Researcher: The site on this Streptomyces ABC transporter domain-containing protein mixes greasy strands with charged side chains and backbone groups that need hydrogen-bond partners. How does a 63-residue minibinder satisfy both kinds of chemistry?

The target is: MFWDDTDLATADAESVWRHVGLVPQQHGHWPLAARENITLGQPRGHTDERVWDAAERVGMADVLRGLPDQLSTLLARSVWGGHELSGGQWQRLACARAMYREPAVLVLDEPTSEMDARGEHQIFRELRAMAPDRITVVVTHRLDNVRMADRVLVLDHGRIREEGSFDELVAADGSLLAELYELSQDR

The starting binder is: MSYKEILKVKDYEFTFIIEGDELLIAVRDKDGYPEFLKLKNIDYESAKRIIKFLIELIKKAFQ

Backbone model:
Amino acid sequence: MFWDDTDLATADAESVWRHVGLVPQQHGHWPLAARENITLGQPRGHTDERVWDAAERVGMADVLRGLPDQLSTLLARSVWGGHELSGGQWQRLACARAMYREPAVLVLDEPTSEMDARGEHQIFRELRAMAPDRITVVVTHRLDNVRMADRVLVLDHGRIREEGSFDELVAADGSLLAELYELSQDR
Amino acid sequence: MSYKEILKVKDYEFTFIIEGDELLIAVRDKDGYPEFLKLKNIDYESAKRIIKFLIELIKKAFQ
Repeated sequence: MFWDDTDLATADAESVWRHVGLVPQQHGHWPLAARENITLGQPRGHTDERVWDAAERVGMADVLRGLPDQLSTLLARSVWGGHELSGGQWQRLACARAMYREPAVLVLDEPTSEMDARGEHQIFRELRAMAPDRITVVVTHRLDNVRMADRVLVLDHGRIREEGSFDELVAADGSLLAELYELSQDR
Repeated sequence: MSYKEILKVKDYEFTFIIEGDELLIAVRDKDGYPEFLKLKNIDYESAKRIIKFLIELIKKAFQ
């Protein structure tokens, strides 16, 4: 009686762990070490390599290296002996948490609202780099990086006004997306 | 108005709920805690269209 144990061991490596990630605008600020804020108690691999990789992708690696205990630094209110992050740093950490899990489907609600333009562009580039193998949905009010999307739904006063690819919408006469995008670029 | 739809795919169960002007998206696997996302300021008919769109994308992602 022989199972194909080699296939099971190989399959355990990477191909069976397809996850889903939902990143709300009001994401958790967990009073845990930085490492655990990214892994949420489900570490991948035997070292911190994947944790550092996720932190690097979202621009948090230098911040974490600068902390007194790096990945072991408690991220809690300073009155409780922890280190406090800014809102934009928490947003980056929430994105790292999502990317660390390598989800097949990722939905993010306003993931960059507290970032400057450079930080936002970095996050969208990383989300786009993941996209060939994944479905990524971003809800945002900021148009600077919308051209990276394969499909766009334009809502106005809670109602869908337009749907299509970026190229289809900007080529259409009277498109709301085209108008708003040009205005956002012509400042 | 309210609306609920459930999609089961692989080891995941997605629950989509429309309540007022909010769309709740929840997902759970057989072993984990559910994760939640709430999108606000979406009218009922647009939320239903978004649910259809998400279901199509999710099904493609797990094919």

Modeller: All structures and outcomes here are computed, and none is measured. Initially, the binder's strands lie against target V20, L22 and V139, while its helix covers target I135, L153 and I160.

Researcher: Would you expect the binder replacement L57Q to destabilise the complex?

Modeller: Yes, the complex is likely destabilised, and severely. L57, on the helix, rests against target I135, whereas the glutamine variant has no reliable placement. An amide probably pays for shedding water on this greasy patch. The starting binder stays.

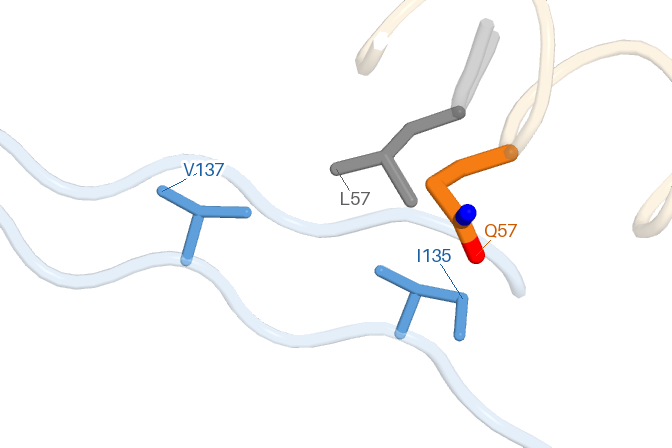
L57Q beside target I135 and V137, with the old side chain gray, the new one orange and target residues blue. Only one of the repeated predictions is pictured each time, with dashes for its possible hydrogen bonds; the text counts only contacts that most of the models share.

Researcher: Gain, loss or no change from V27K/A61M?

Modeller: A large predicted loss. Strand residue V27 contacts target V20 and L22, and helix residue A61 meets target I135. With both replaced, the arrangement becomes uncertain. Lysine may bury a charge, or methionine may crowd a small space, but this step cannot separate them. Neither is kept.

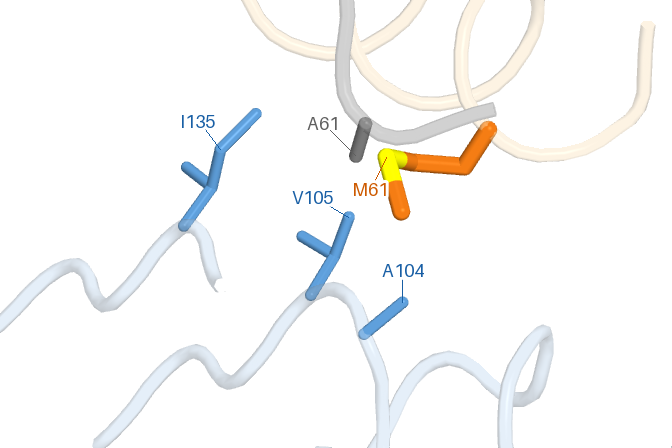
A61M with target A104, V105 and I135.

Researcher: Does L54Y weaken binding?

Modeller: Yes, greatly, according to the prediction. L54, on the helix, only grazes target V137, yet the tyrosine variant finds no convincing fit. That faint contact doesn't explain the loss; perhaps the ring disturbs the binder's own packing. Leucine stays.

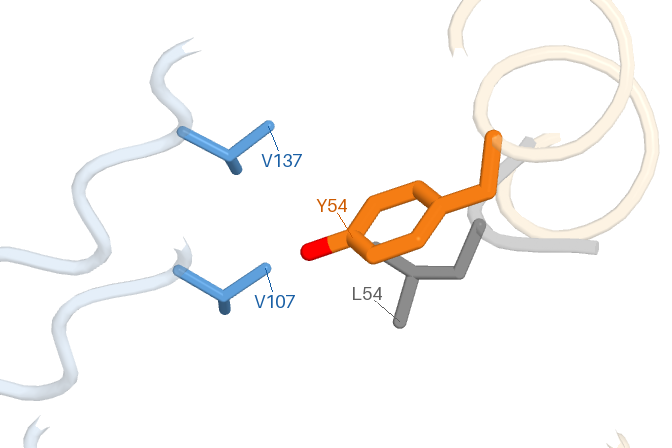
L54Y with target V107 and V137.

Researcher: What's the verdict on F36E?

Modeller: Favourable: predicted binding improves, making this the best design so far. Both side chains at this strand position merely brush target L22 and P24, so contacts offer no explanation. Possibly a polar residue suits the spot better than a greasy ring with little to cover.

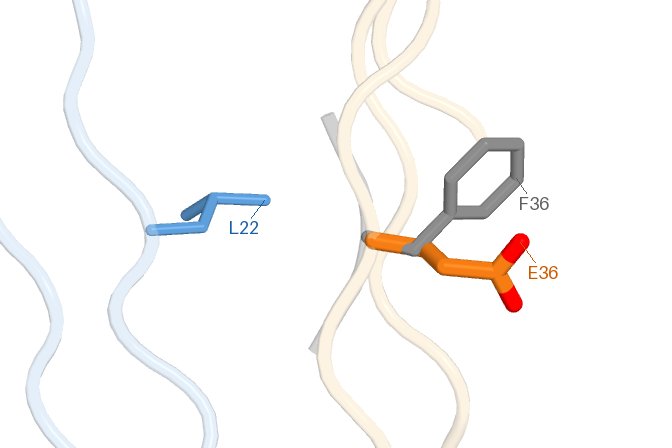
F36E near target L22.

Researcher: Is the L39N variant expected to keep, gain or lose binding?

Modeller: Likely to lose binding, by a wide margin. Strand residue L39 sits against target D109 and V139, and with asparagine the model cannot dock the binder confidently. A shorter, polar side chain presumably covers the valine poorly. It is dropped.

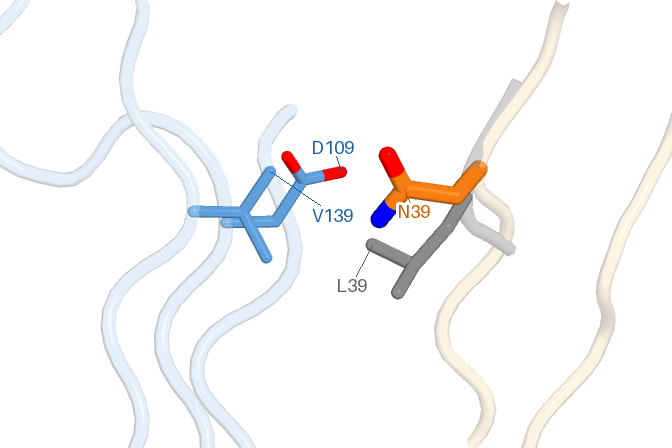
L39N with target D109 and V139.

Researcher: Does L39I/R49Y bind less well than the best design so far?

Modeller: Yes, far less well in the prediction, with no dependable placement. Isoleucine keeps position 39 greasy but branches nearer the backbone. Tyrosine removes the charge of helix residue R49, which lies on target I160 and forms a salt bridge with target E163. Either could be responsible, and both are discarded.

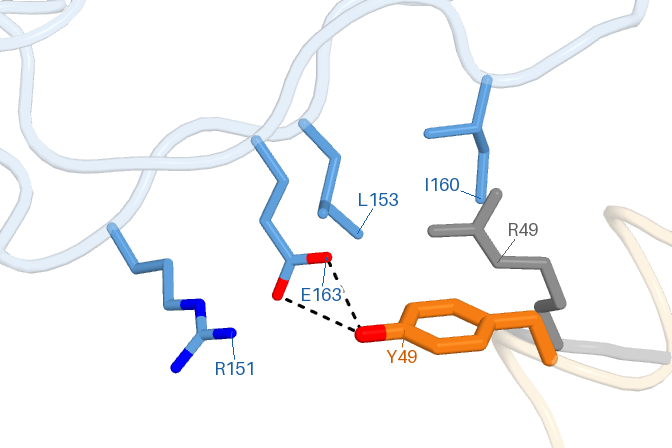
R49Y with target R151, L153, I160 and E163.

Researcher: Would you expect L39F to destabilise the complex?

Modeller: Yes, it is likely destabilised, though less drastically than with asparagine. The ring still meets target D109 and V139, but binder L37 loses D109. New contacts elsewhere, including a hydrogen bond from binder Y12 to target H19, don't compensate. I infer that shape matters here as well as greasiness. L39 stays.

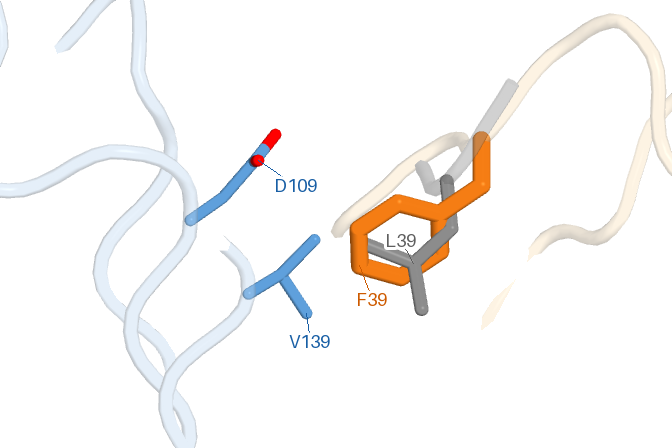
L39F with target D109 and V139.

Researcher: Gain, loss or no change from D43E/F53K?

Modeller: A predicted gain, and both carry forward. In the loop, E43 keeps the aspartate's backbone hydrogen bond to target G158 and salt bridge to target R159, though it no longer packs against G158. On the helix, F53 lay against target R151, while K53 pairs with target E163. Binder I50 also gains contact with target L153, and V27 with target V20. The new charge pairing may help, but neither replacement is tested alone.

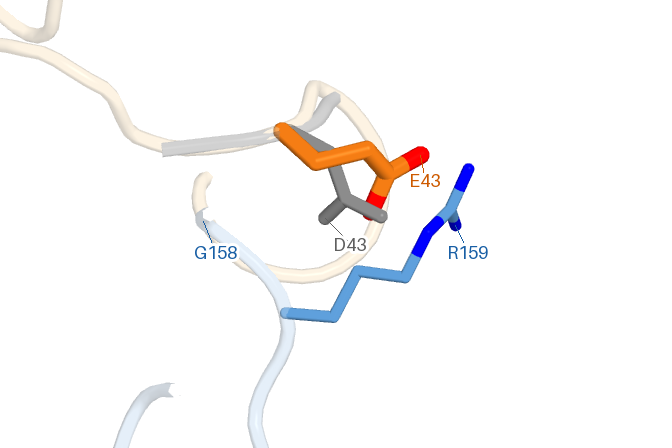
D43E with target G158 and R159.

Researcher: Does K10R weaken binding?

Modeller: No, predicted binding looks unaffected. Neither residue in this loop holds a lasting contact with the target, and the positive charge is preserved. K10 stays.

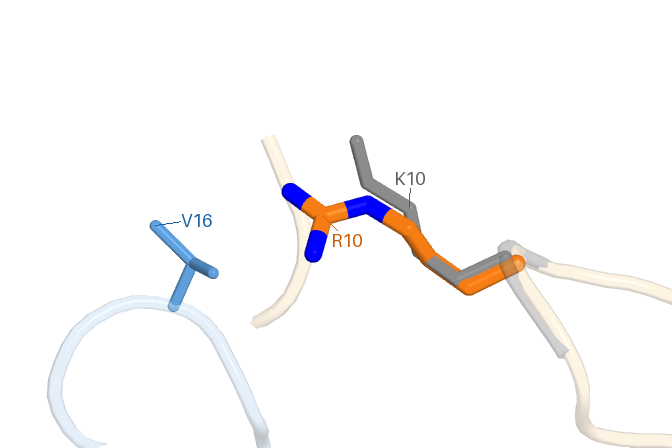
K10R near target V16.

Researcher: What's the verdict on K38Y/S46Y?

Modeller: Very unfavourable, with much weaker predicted binding, so neither is kept. Strand position 38 only skims target D109 before and after. On the helix, Y46 still touches target R159 and I160 but loses serine's hydrogen bond to the I160 backbone, and the binder shifts. Crowding by that ring is plausible, although K38Y may contribute.

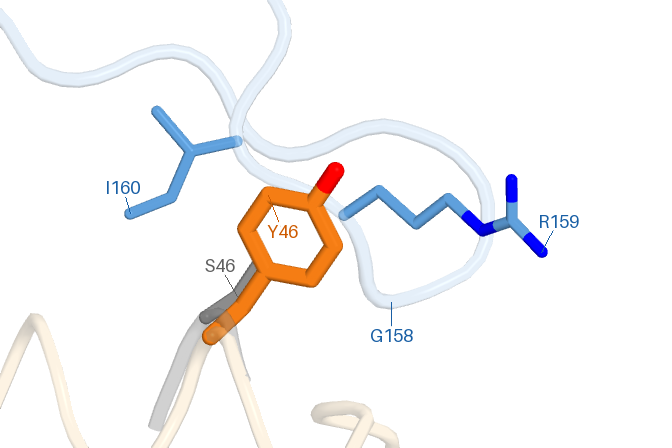
S46Y with target G158, R159 and I160.

Researcher: Should E35Q keep, gain or lose binding?

Modeller: It is likely to gain binding, and becomes the best design so far. Strand residue E35 packs against target L22, hydrogen-bonds to its backbone and forms a salt bridge with target R101. Q35 gives up the salt bridge, keeps the L22 contacts and adds a hydrogen bond to the target V20 backbone. An amide can donate as well as accept, which probably suits this strand edge. Binder K53 also settles against target E163.

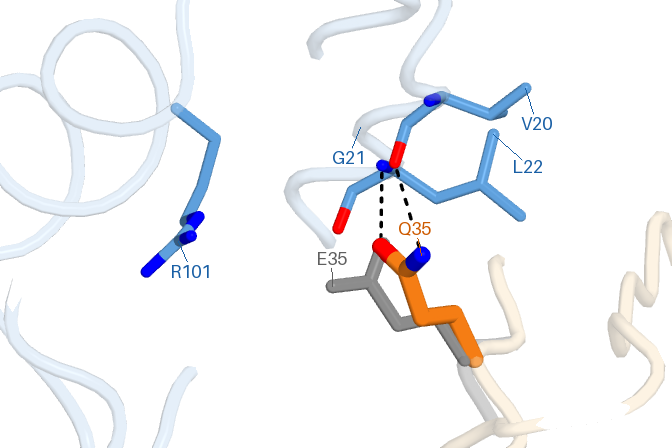
E35Q with target V20, G21, L22 and R101.

Researcher: Does E36K bind less well than the best design so far?

Modeller: No, about as well in the prediction. Lysine, like glutamate, hardly reaches target L22 and P24, while binder K53 loses its packing on target E163. Since reversing the charge matters so little, the earlier gain here probably isn't due to negative charge. E36 stays.

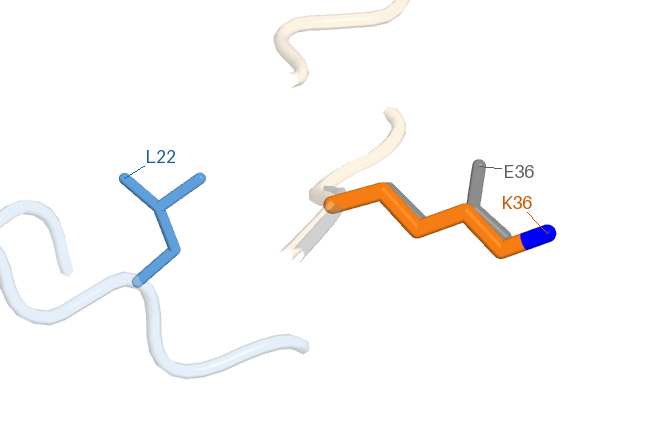
E36K near target L22.

Researcher: Would you expect A26V/S46E to destabilise the complex?

Modeller: Yes, it is likely destabilised a great deal. Strand position 26 loses its faint touch on target L22. E46 retains serine's contacts with target R159 and I160, including the hydrogen bond. Binder E43 regains packing on target G158, but I50 loses target L153 and K53 its packing on target E163. A larger residue at 46 might displace the helix, or valine might strain the fold. Both are dropped.

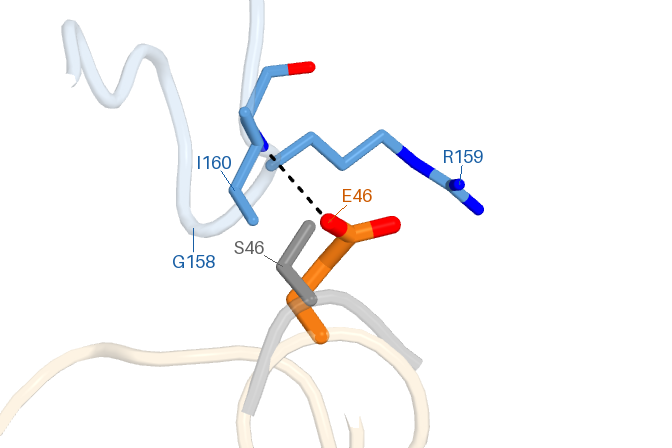
S46E with target G158, R159 and I160.

Researcher: Gain, loss or no change from E19D?

Modeller: No predicted change. This strand position has no persistent target contact with either acid. Binder K53's packing on target E163 lapses without evident cost. E19 stays.

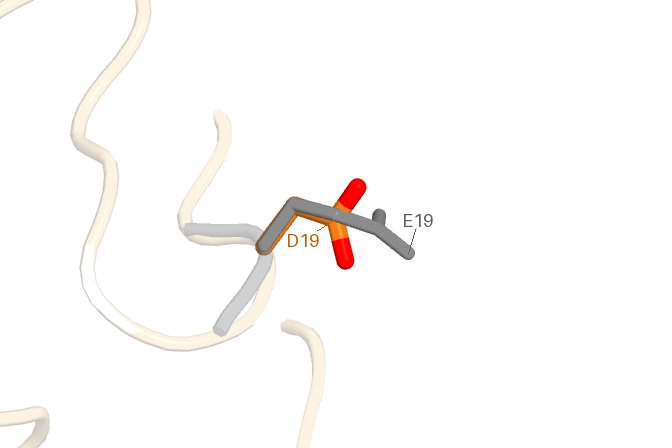
E19D, with no target residue close enough to draw.

Researcher: Does K10R/E36K weaken binding?

Modeller: No, modelled binding is about the same. R10 now hydrogen-bonds to the target V16 backbone but approaches the like-charged target R18, so the effects may cancel. K36 remains peripheral, and binder K53 loses packing on target L153 and E163. Neither replacement carries forward.

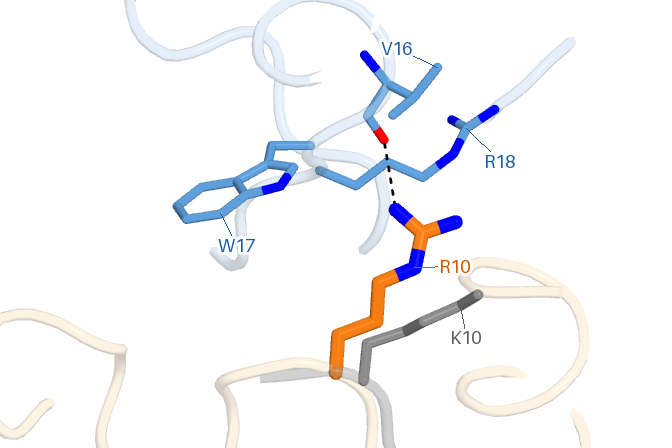
K10R with target V16, W17 and R18.

Researcher: What's the verdict on V9I?

Modeller: Neutral: predicted binding is essentially unchanged. Neither side chain on this first strand steadily engages the target, and binder K53's packing on target E163 again slips. V9 stays.

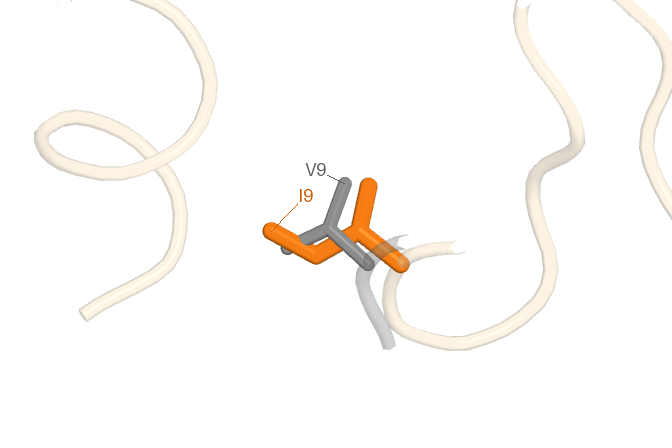
V9I, with no target residue near enough to show.

Researcher: Which design is best overall?

Modeller: The one carrying E35Q/F36E/D43E/F53K. It is predicted to bind far better than the start, with a confidently modelled interface.

Its sequence is: MSYKEILKVKDYEFTFIIEGDELLIAVRDKDGYPQELKLKNIEYESAKRIIKKLIELIKKAFQ

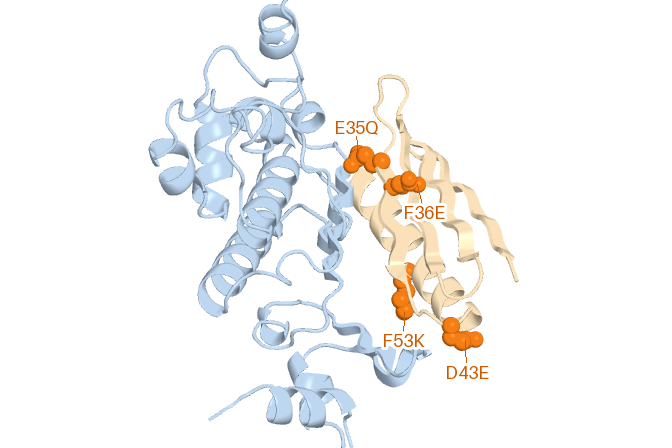
The whole final complex, with the target pale blue, the binder pale orange and side chains that differ from the start as orange spheres.

Researcher: What does this target want from a binder?

Modeller: The predictions favour a closely fitted greasy centre. Binder L39 covers target V139 and L57 covers target I135, and both prefer leucine to the alternatives tried. L54 also seems worth keeping. Binder Y12, F14, I25, V27, L37 and F62 line the target's V20–P24 stretch, while I42, I50, I58 and A61 add nonpolar contacts, though none of these is tested alone.

Around that centre, they favour an amide at binder 35 for the target's backbone, and a charged residue of either sign over phenylalanine at 36. Binder E43 and K53, facing target R159 and E163, are supported as a pair. Small S46, bonded to the target I160 backbone, looks the safer choice, though its larger substitutes only appear with other replacements. Conservative changes at binder 9, 10 and 19 offer little. The predictions argue against amides at binder 39 or 57 and aromatic rings at 39 or 54.